Tuning a helical minibinder against an OsmC-like protein

The target was an OsmC-like protein from Gemmatimonadota, possibly one domain of the full protein. Its site was a largely helical surface, with a hydrophobic patch bordered by polar and positively charged side chains.

Target sequence: MKLTLLAEDRVRYELTTGPLTVEAPSADTEFSPFHMLGGSLASCTFTVLASWAGNAKLDFTDLVIEVSWTFAEQPHRVGAMTIDLRWPSLPANRREAARRAANLCTVHHTLEHLPTLTTVMQDGPATAPAAAPAPASGEAA

Starting binder, 71 residues: QTLRELYREFLRVVAAGSPEAIEQIDVLMKKVEDLFEREVPPDDKAAMNRIDDVYFEMLGTQIRLTEERNQ

This is the structural model for those sequences.
Amino acid sequence: MKLTLLAEDRVRYELTTGPLTVEAPSADTEFSPFHMLGGSLASCTFTVLASWAGNAKLDFTDLVIEVSWTFAEQPHRVGAMTIDLRWPSLPANRREAARRAANLCTVHHTLEHLPTLTTVMQDGPATAPAAAPAPASGEAA
Amino acid sequence: QTLRELYREFLRVVAAGSPEAIEQIDVLMKKVEDLFEREVPPDDKAAMNRIDDVYFEMLGTQIRLTEERNQ
């Protein structure tokens, strides 16, 4: 999955589809839950880096974030994820700070600290549009 | 304004818990980066680390507060 800065307030996800269509390279047209997971990590990482870079007065128009993953077994799952930062304009003495900033994103922390997952079977048909949240009984704490 | 004074002001902002805390922390983070730019030689890793430690504590707190506001 690839996240590209198109403007100061606009990014392109090259795996995301839906009401807002995002173009993907034809050779990699597969869209999967793992591309959404990688996209979430990339988007969160970008937001933290952009905030830091803005305050540090660093140009980040050439920043590219690539997220890749490998599978593990027993059970079959994502076993490792790698965040690759490509930032040619970044001064060499700010590279360590950029790495620290990238690791502050909450998606990063979430993946490092297993959330509790609960699946609830609901009665009755869904009454909301496809974008609406699940019925409230499944979301209540 | 020194790094220590900026950090004390950050702690006061967090303790006050006002609706404007996120924006107030953003102002402080900009001041910390201005201090870095003015006062840290490019090859002084210890000075860079001290300033970055303060900055990233502020940023981590700002991220948490932003996410709590958006719940």

All structures and outcomes here came from computation, and none was measured in an assay. The binder's second helix lay against target N55, A56, K57 and R94, while its third ran across target W52, A97, R100, A101 and L104 toward V48 and T106. Each variant was built on the best design so far and compared with it. Mutations always refer to the binder.

The first variant was R8Q, at a first-helix arginine that had no steady contact with the target. Predicted affinity was neither raised nor lowered, and the starting design stayed. The glutamine made no steady contact either, so the lost charge probably mattered little.

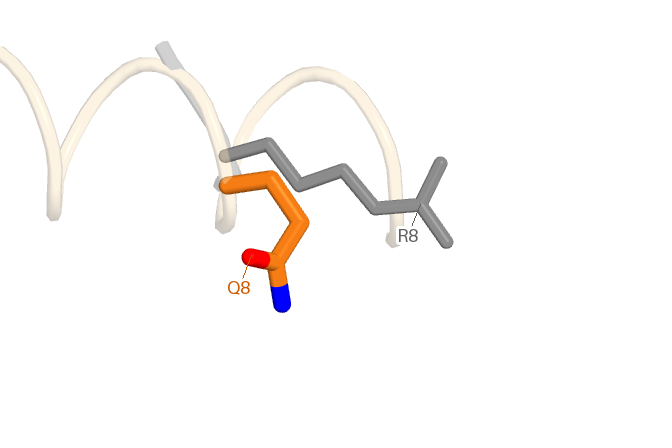
R8Q, with the old side chain in gray and the new in orange; target residues, blue in these close-ups, are too distant to appear here. Only one of the repeated predictions is pictured each time, with dashes for its possible hydrogen bonds; the text goes by what most predictions agree on, which may be fewer bonds.

F10Y added a hydroxyl to another first-helix residue with no lasting target contact. This was expected to leave the complex about as strong, and it was not kept. The tyrosine also stayed off the interface.

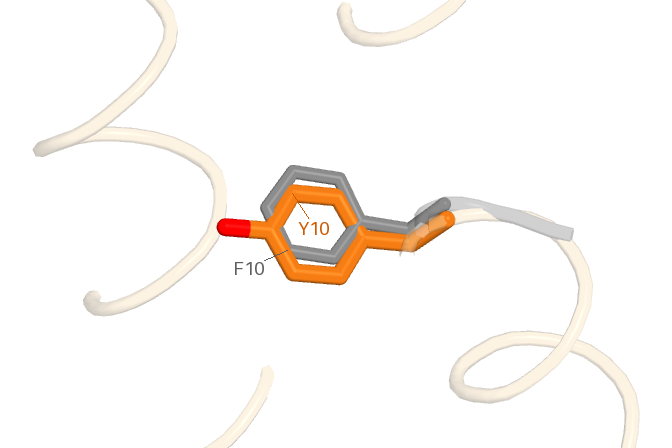
F10Y, with no target residue near enough to be drawn.

E33D shortened a second-helix glutamate that lay against target N55 and A56 and formed a salt bridge with target R94. Predicted binding came out far weaker. The aspartate still touched A56 but paired with target K57 instead. The salt bridges from binder E37 to K57 and binder D52 to R94 disappeared, as did binder Y55's packing against N55. Losing a methylene apparently redirected the charge and unsettled its neighbors.

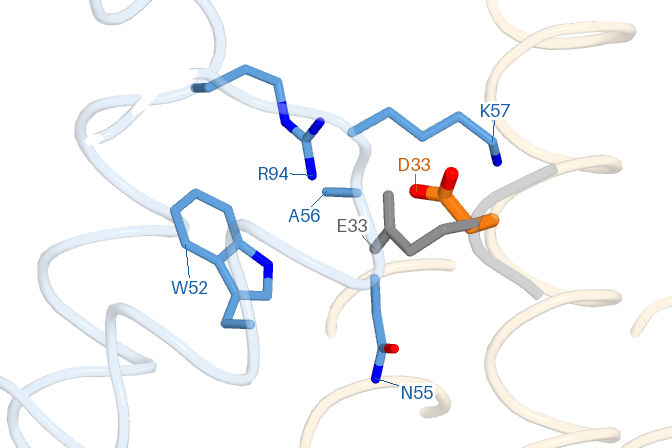
E33D beside target W52, N55, A56, K57 and R94.

The next variant combined F36V, D53E and F56Y. Binder F36, in the second helix, had rested on target R94. In the third helix, D53 had paired with target R100, and F56 had sat among target W52, A97, R100, A101 and L104. Predicted affinity fell sharply, and the binder could not be placed reliably. A hydroxyl in that largely nonpolar patch may have been costly, but the mutations could not be judged separately.

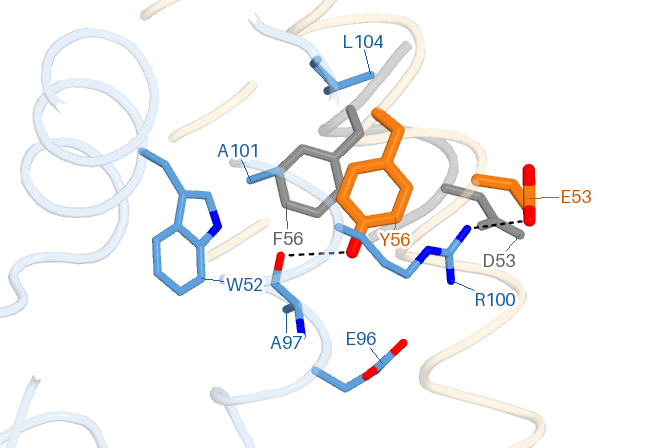
F56Y and D53E with target W52, E96, A97, R100, A101 and L104.

E33D returned with D34R and M48S. Besides E33's contacts with target N55, A56 and R94, this involved binder D34's salt bridge to target K57 and third-helix M48's contact with target N93. The trio was expected to weaken the complex greatly, and no dependable binding geometry emerged. E33D had been damaging alone, so the share of the others was unclear, although an arginine facing a lysine would be expected to repel it.

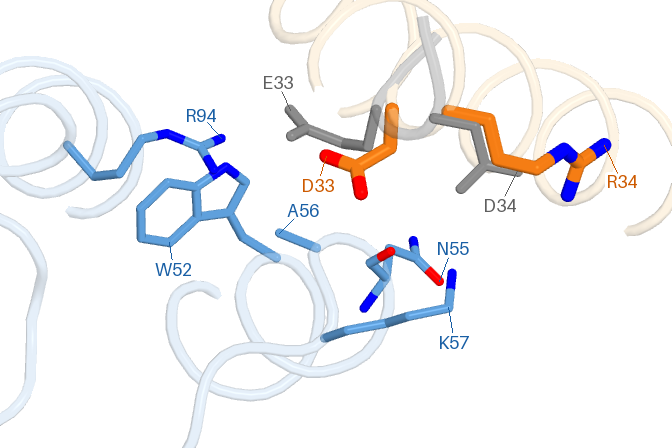
E33D and D34R near target W52, N55, A56, K57 and R94.

F56W enlarged the ring that sat in the patch between target W52 and L104. Modelled binding came out far weaker, with no trustworthy placement of the binder. I would infer that the patch had too little room for an indole.

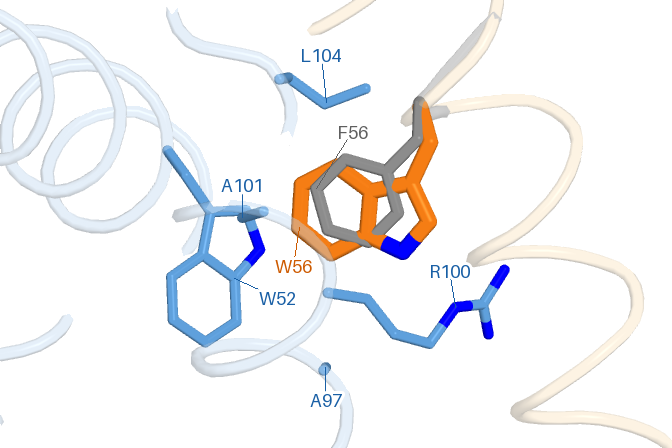
F56W among target W52, A97, R100, A101 and L104.

F36L replaced the ring resting on target R94 with an aliphatic side chain. Predicted affinity rose, and this became the best design so far. The leucine rested on the same arginine, so the contacts did not explain the gain. It may simply have fitted better beside the arginine's nonpolar stem.

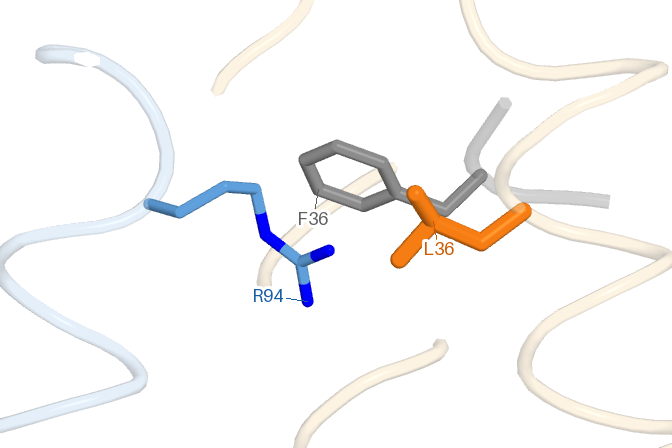
F36L next to target R94.

On that background, L59F enlarged a third-helix residue that touched target L104. The complex was expected to be about as strong as before, and the mutation was not kept. The ring held on to L104 and reached target V48 and S51, but binder I63 lost its contact with V48, so one contact may have been traded for another.

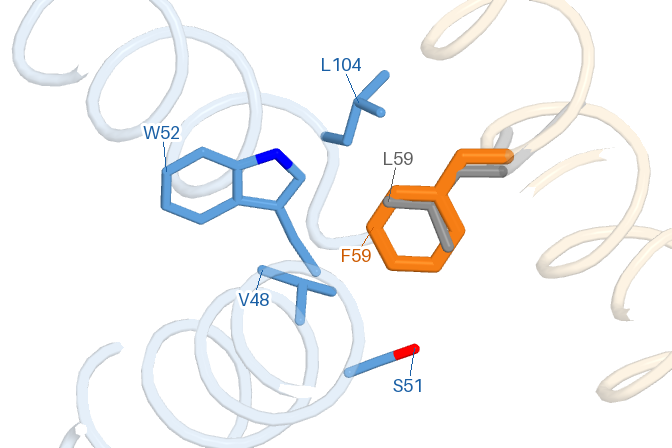
L59F with target V48, S51, W52 and L104.

D26H, E37R and Y55F came together. In the second helix, D26 had only grazed target N55 and E37 had paired with target K57, while third-helix Y55 had lain against target W52 and N55 and hydrogen-bonded to the latter. Predicted binding came out weaker. H26 still only grazed N55, R37 put a positive charge against K57, and F55 kept the packing without the hydrogen bond. Binder K30 also let go of N55, which binder M29 now touched. Repulsion and lost hydrogen bonds were both plausible causes.

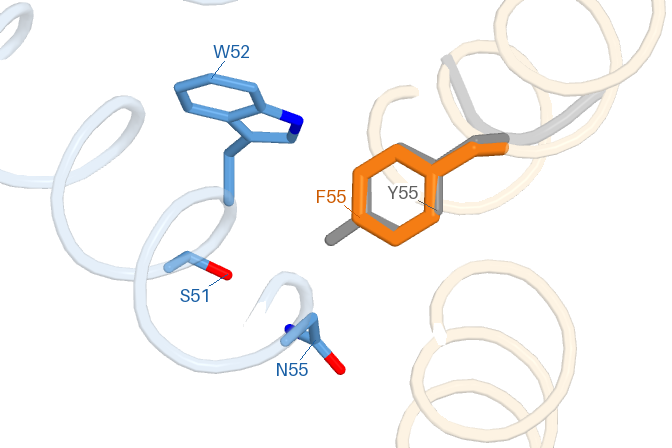
Y55F beside target S51, W52 and N55.

Another variant carried E33M, D34E and M48I, where the old residues had met target N55, A56 and R94, target K57, and target N93, respectively. Predicted affinity hardly moved, and the set was not kept. M33 retained the packing on N55 and A56 without a salt bridge, E34 had no steady partner, and I48 only brushed N93 and R94. Binder K30 lost its hydrogen bond to N55, and binder L36 left R94. That such losses were tolerated suggested that reach mattered more than charge at binder position 33, though the accompanying mutations blurred the comparison.

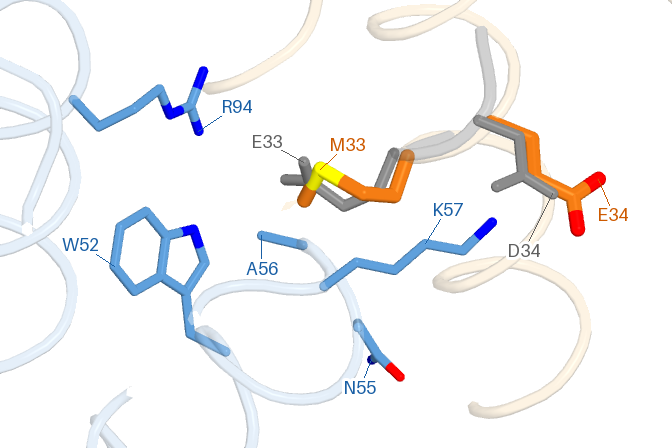
E33M and D34E near target W52, N55, A56, K57 and R94.

F56R swapped the ring lying among target W52, A97, R100, A101 and L104 for a long, basic side chain. This was expected to weaken the complex severely, and the binder's position became uncertain. Burying a positive charge in a greasy patch next to target R100 was probably too expensive.

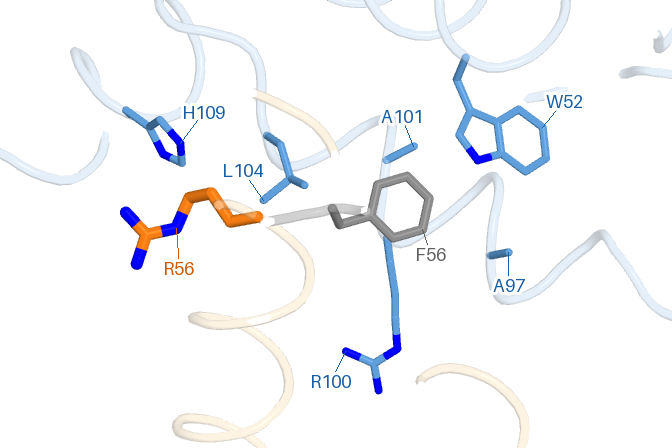
F56R with target W52, A97, R100, A101, L104 and H109.

P42S altered a loop residue whose backbone hydrogen-bonded to target N93. Computed binding came out about equal, and the proline stayed. Serine made the same bond, as one might expect of a main-chain contact.

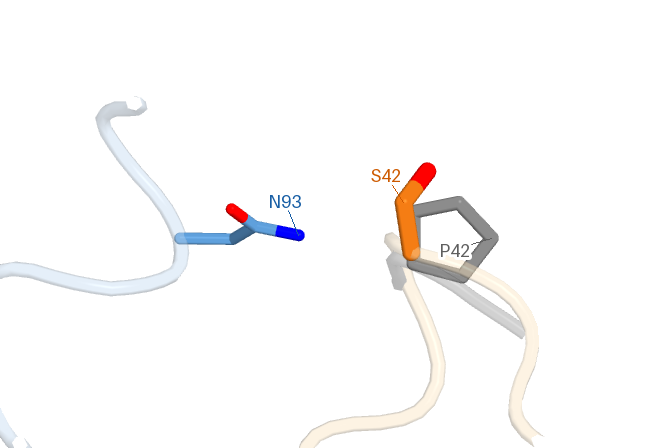
P42S beside target N93.

I63F put a ring on the third helix where isoleucine had touched target V48. Predicted affinity dropped steeply. The phenylalanine kept V48 and also reached target T47, so the contacts alone did not account for the loss. Its bulk may have kept the helix from seating properly.

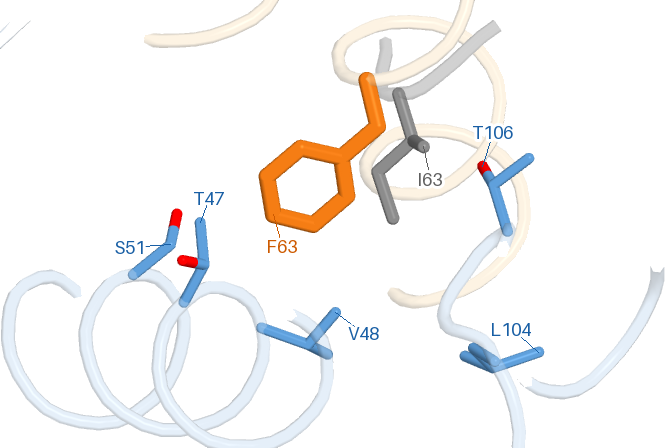
I63F near target T47, V48, S51, L104 and T106.

D34P replaced the second-helix aspartate that paired with target K57. The complex was expected to be much weaker, and no reliable arrangement was found. Since the variant containing D34E had lost that salt bridge at little overall cost, the likelier cause was proline distorting the helix.

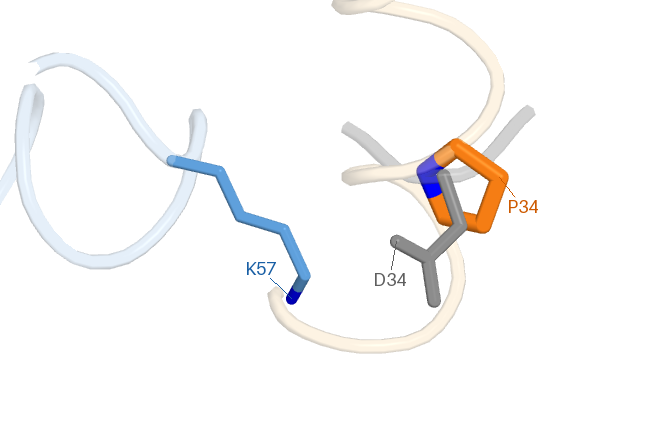
D34P next to target K57.

K30W, D53Q and Y55F were tried together. Second-helix K30 and third-helix Y55 had both touched and hydrogen-bonded to target N55, with Y55 also against target W52, and D53 had paired with target R100. Predicted binding came out far weaker. W30 lay against N55 and K57, Q53 scarcely reached R100, and F55 kept only its packing. Binder M29 gained contact with N55, while binder L36 left R94. Removing several polar interactions at once probably hurt, but no mutation could be singled out.

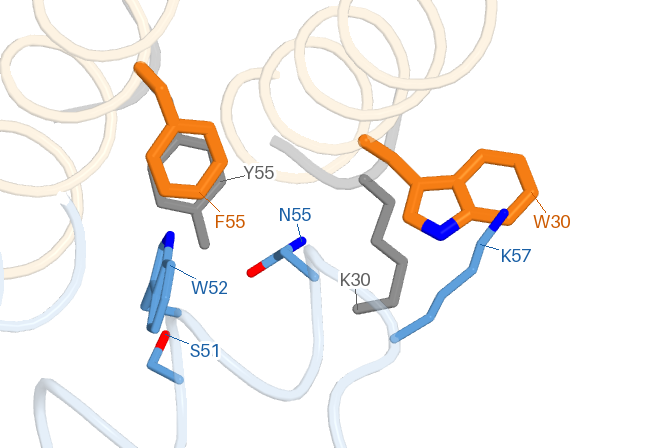
Y55F and K30W with target S51, W52, N55 and K57.

D52W replaced the third-helix aspartate that formed a salt bridge with target R94. Modelled affinity was greatly lowered, and the binder had no well-defined position. The tryptophan removed a charge partner for the arginine and probably crowded the interface too.

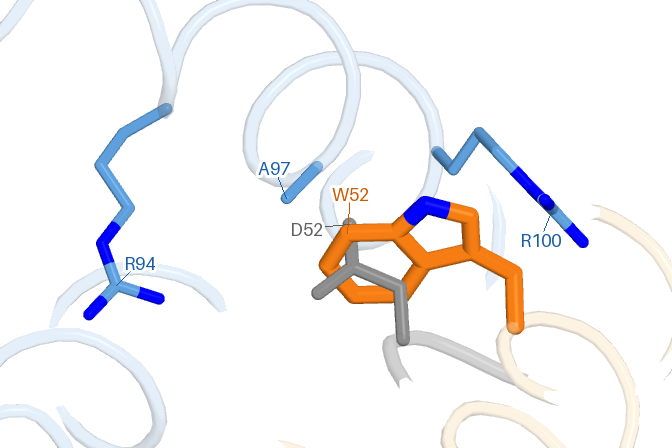
D52W near target R94, A97 and R100.

Next came F56M, L59F and T61E, all in the third helix. F56 had occupied the patch between target W52 and L104, L59 had touched L104, and T61 had no steady contact. The combination was expected to strengthen the complex, and all were carried forward. M56 kept target A97, R100, A101 and L104 but gave up W52, F59 spanned target V48, S51 and L104, and E61 stayed off the target. Binder I63 shifted from V48 to L104. L59F alone had been neutral, so perhaps the flexible methionine let the neighboring ring settle, although a contribution from T61E could not be excluded.

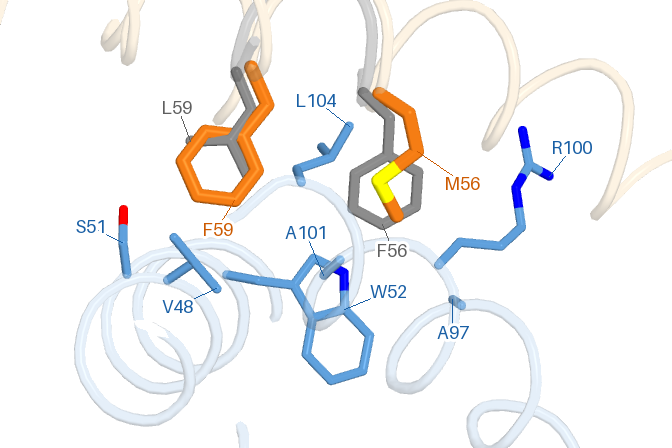
F56M and F59 from L59F among target V48, S51, W52, A97, R100, A101 and L104.

D53W replaced the third-helix aspartate paired with target R100. Predicted binding came out weaker than for the best design so far. The indole lay against R100 and binder D52 gained contact with target A97, but binder K30 lost its hydrogen bond to target N55. The new packing apparently did not make up for the lost polar interactions.

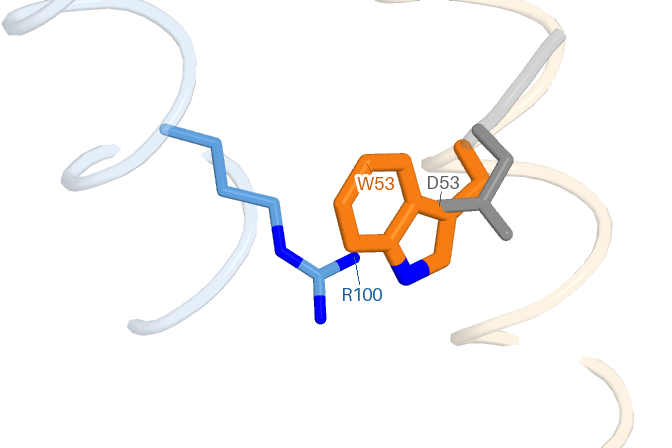
D53W beside target R100.

I51Y changed a third-helix isoleucine with no steady target contact. Predicted affinity rose, and the mutation was kept. The tyrosine made no steady contact either, but hydrogen bonds appeared from binder E33 to target W52 and from binder N49 to target R100. The effect was presumably indirect, perhaps through the way the binder's helices sat together.

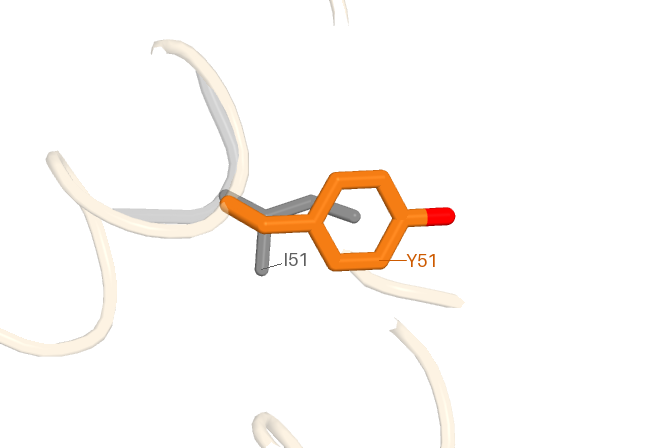
I51Y, with no target residue close enough to be shown.

That variant was the best overall. It carried F36L, I51Y, F56M, L59F and T61E, had a confidently modelled interface, and was predicted to bind far more strongly than the starting design.

Final binder: QTLRELYREFLRVVAAGSPEAIEQIDVLMKKVEDLLEREVPPDDKAAMNRYDDVYMEMFGEQIRLTEERNQ

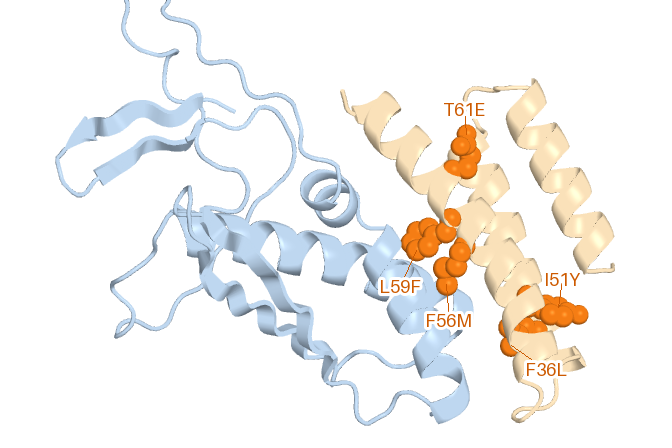
The final complex, with the target in pale blue, the binder in pale orange and the side chains that differ from the start as orange spheres.

For this target, the predictions favored a closely fitted nonpolar center with an acidic rim. Binder position 56, facing target A97, R100, A101 and L104, suited methionine or phenylalanine, while tryptophan and arginine were strongly disfavored. Position 59 accepted leucine or phenylalanine near target L104, with the best design pairing F59 and M56. Position 63 preferred isoleucine to a ring, and position 36 preferred leucine to phenylalanine against target R94.

Around the rim, the predictions favored aspartates over tryptophans at binder positions 52 and 53, facing target R94 and R100, and a side chain longer than aspartate at 33. The best design also kept binder D34 and E37 against target K57, K30 and Y55 hydrogen-bonded to target N55, and E67 bonded to target T106, though the value of each bond was not isolated. Tyrosine was favored at binder position 51, just off the interface. The things to avoid were oversized rings in close quarters, proline within the second helix and, most likely, positive charges facing the target's basic residues.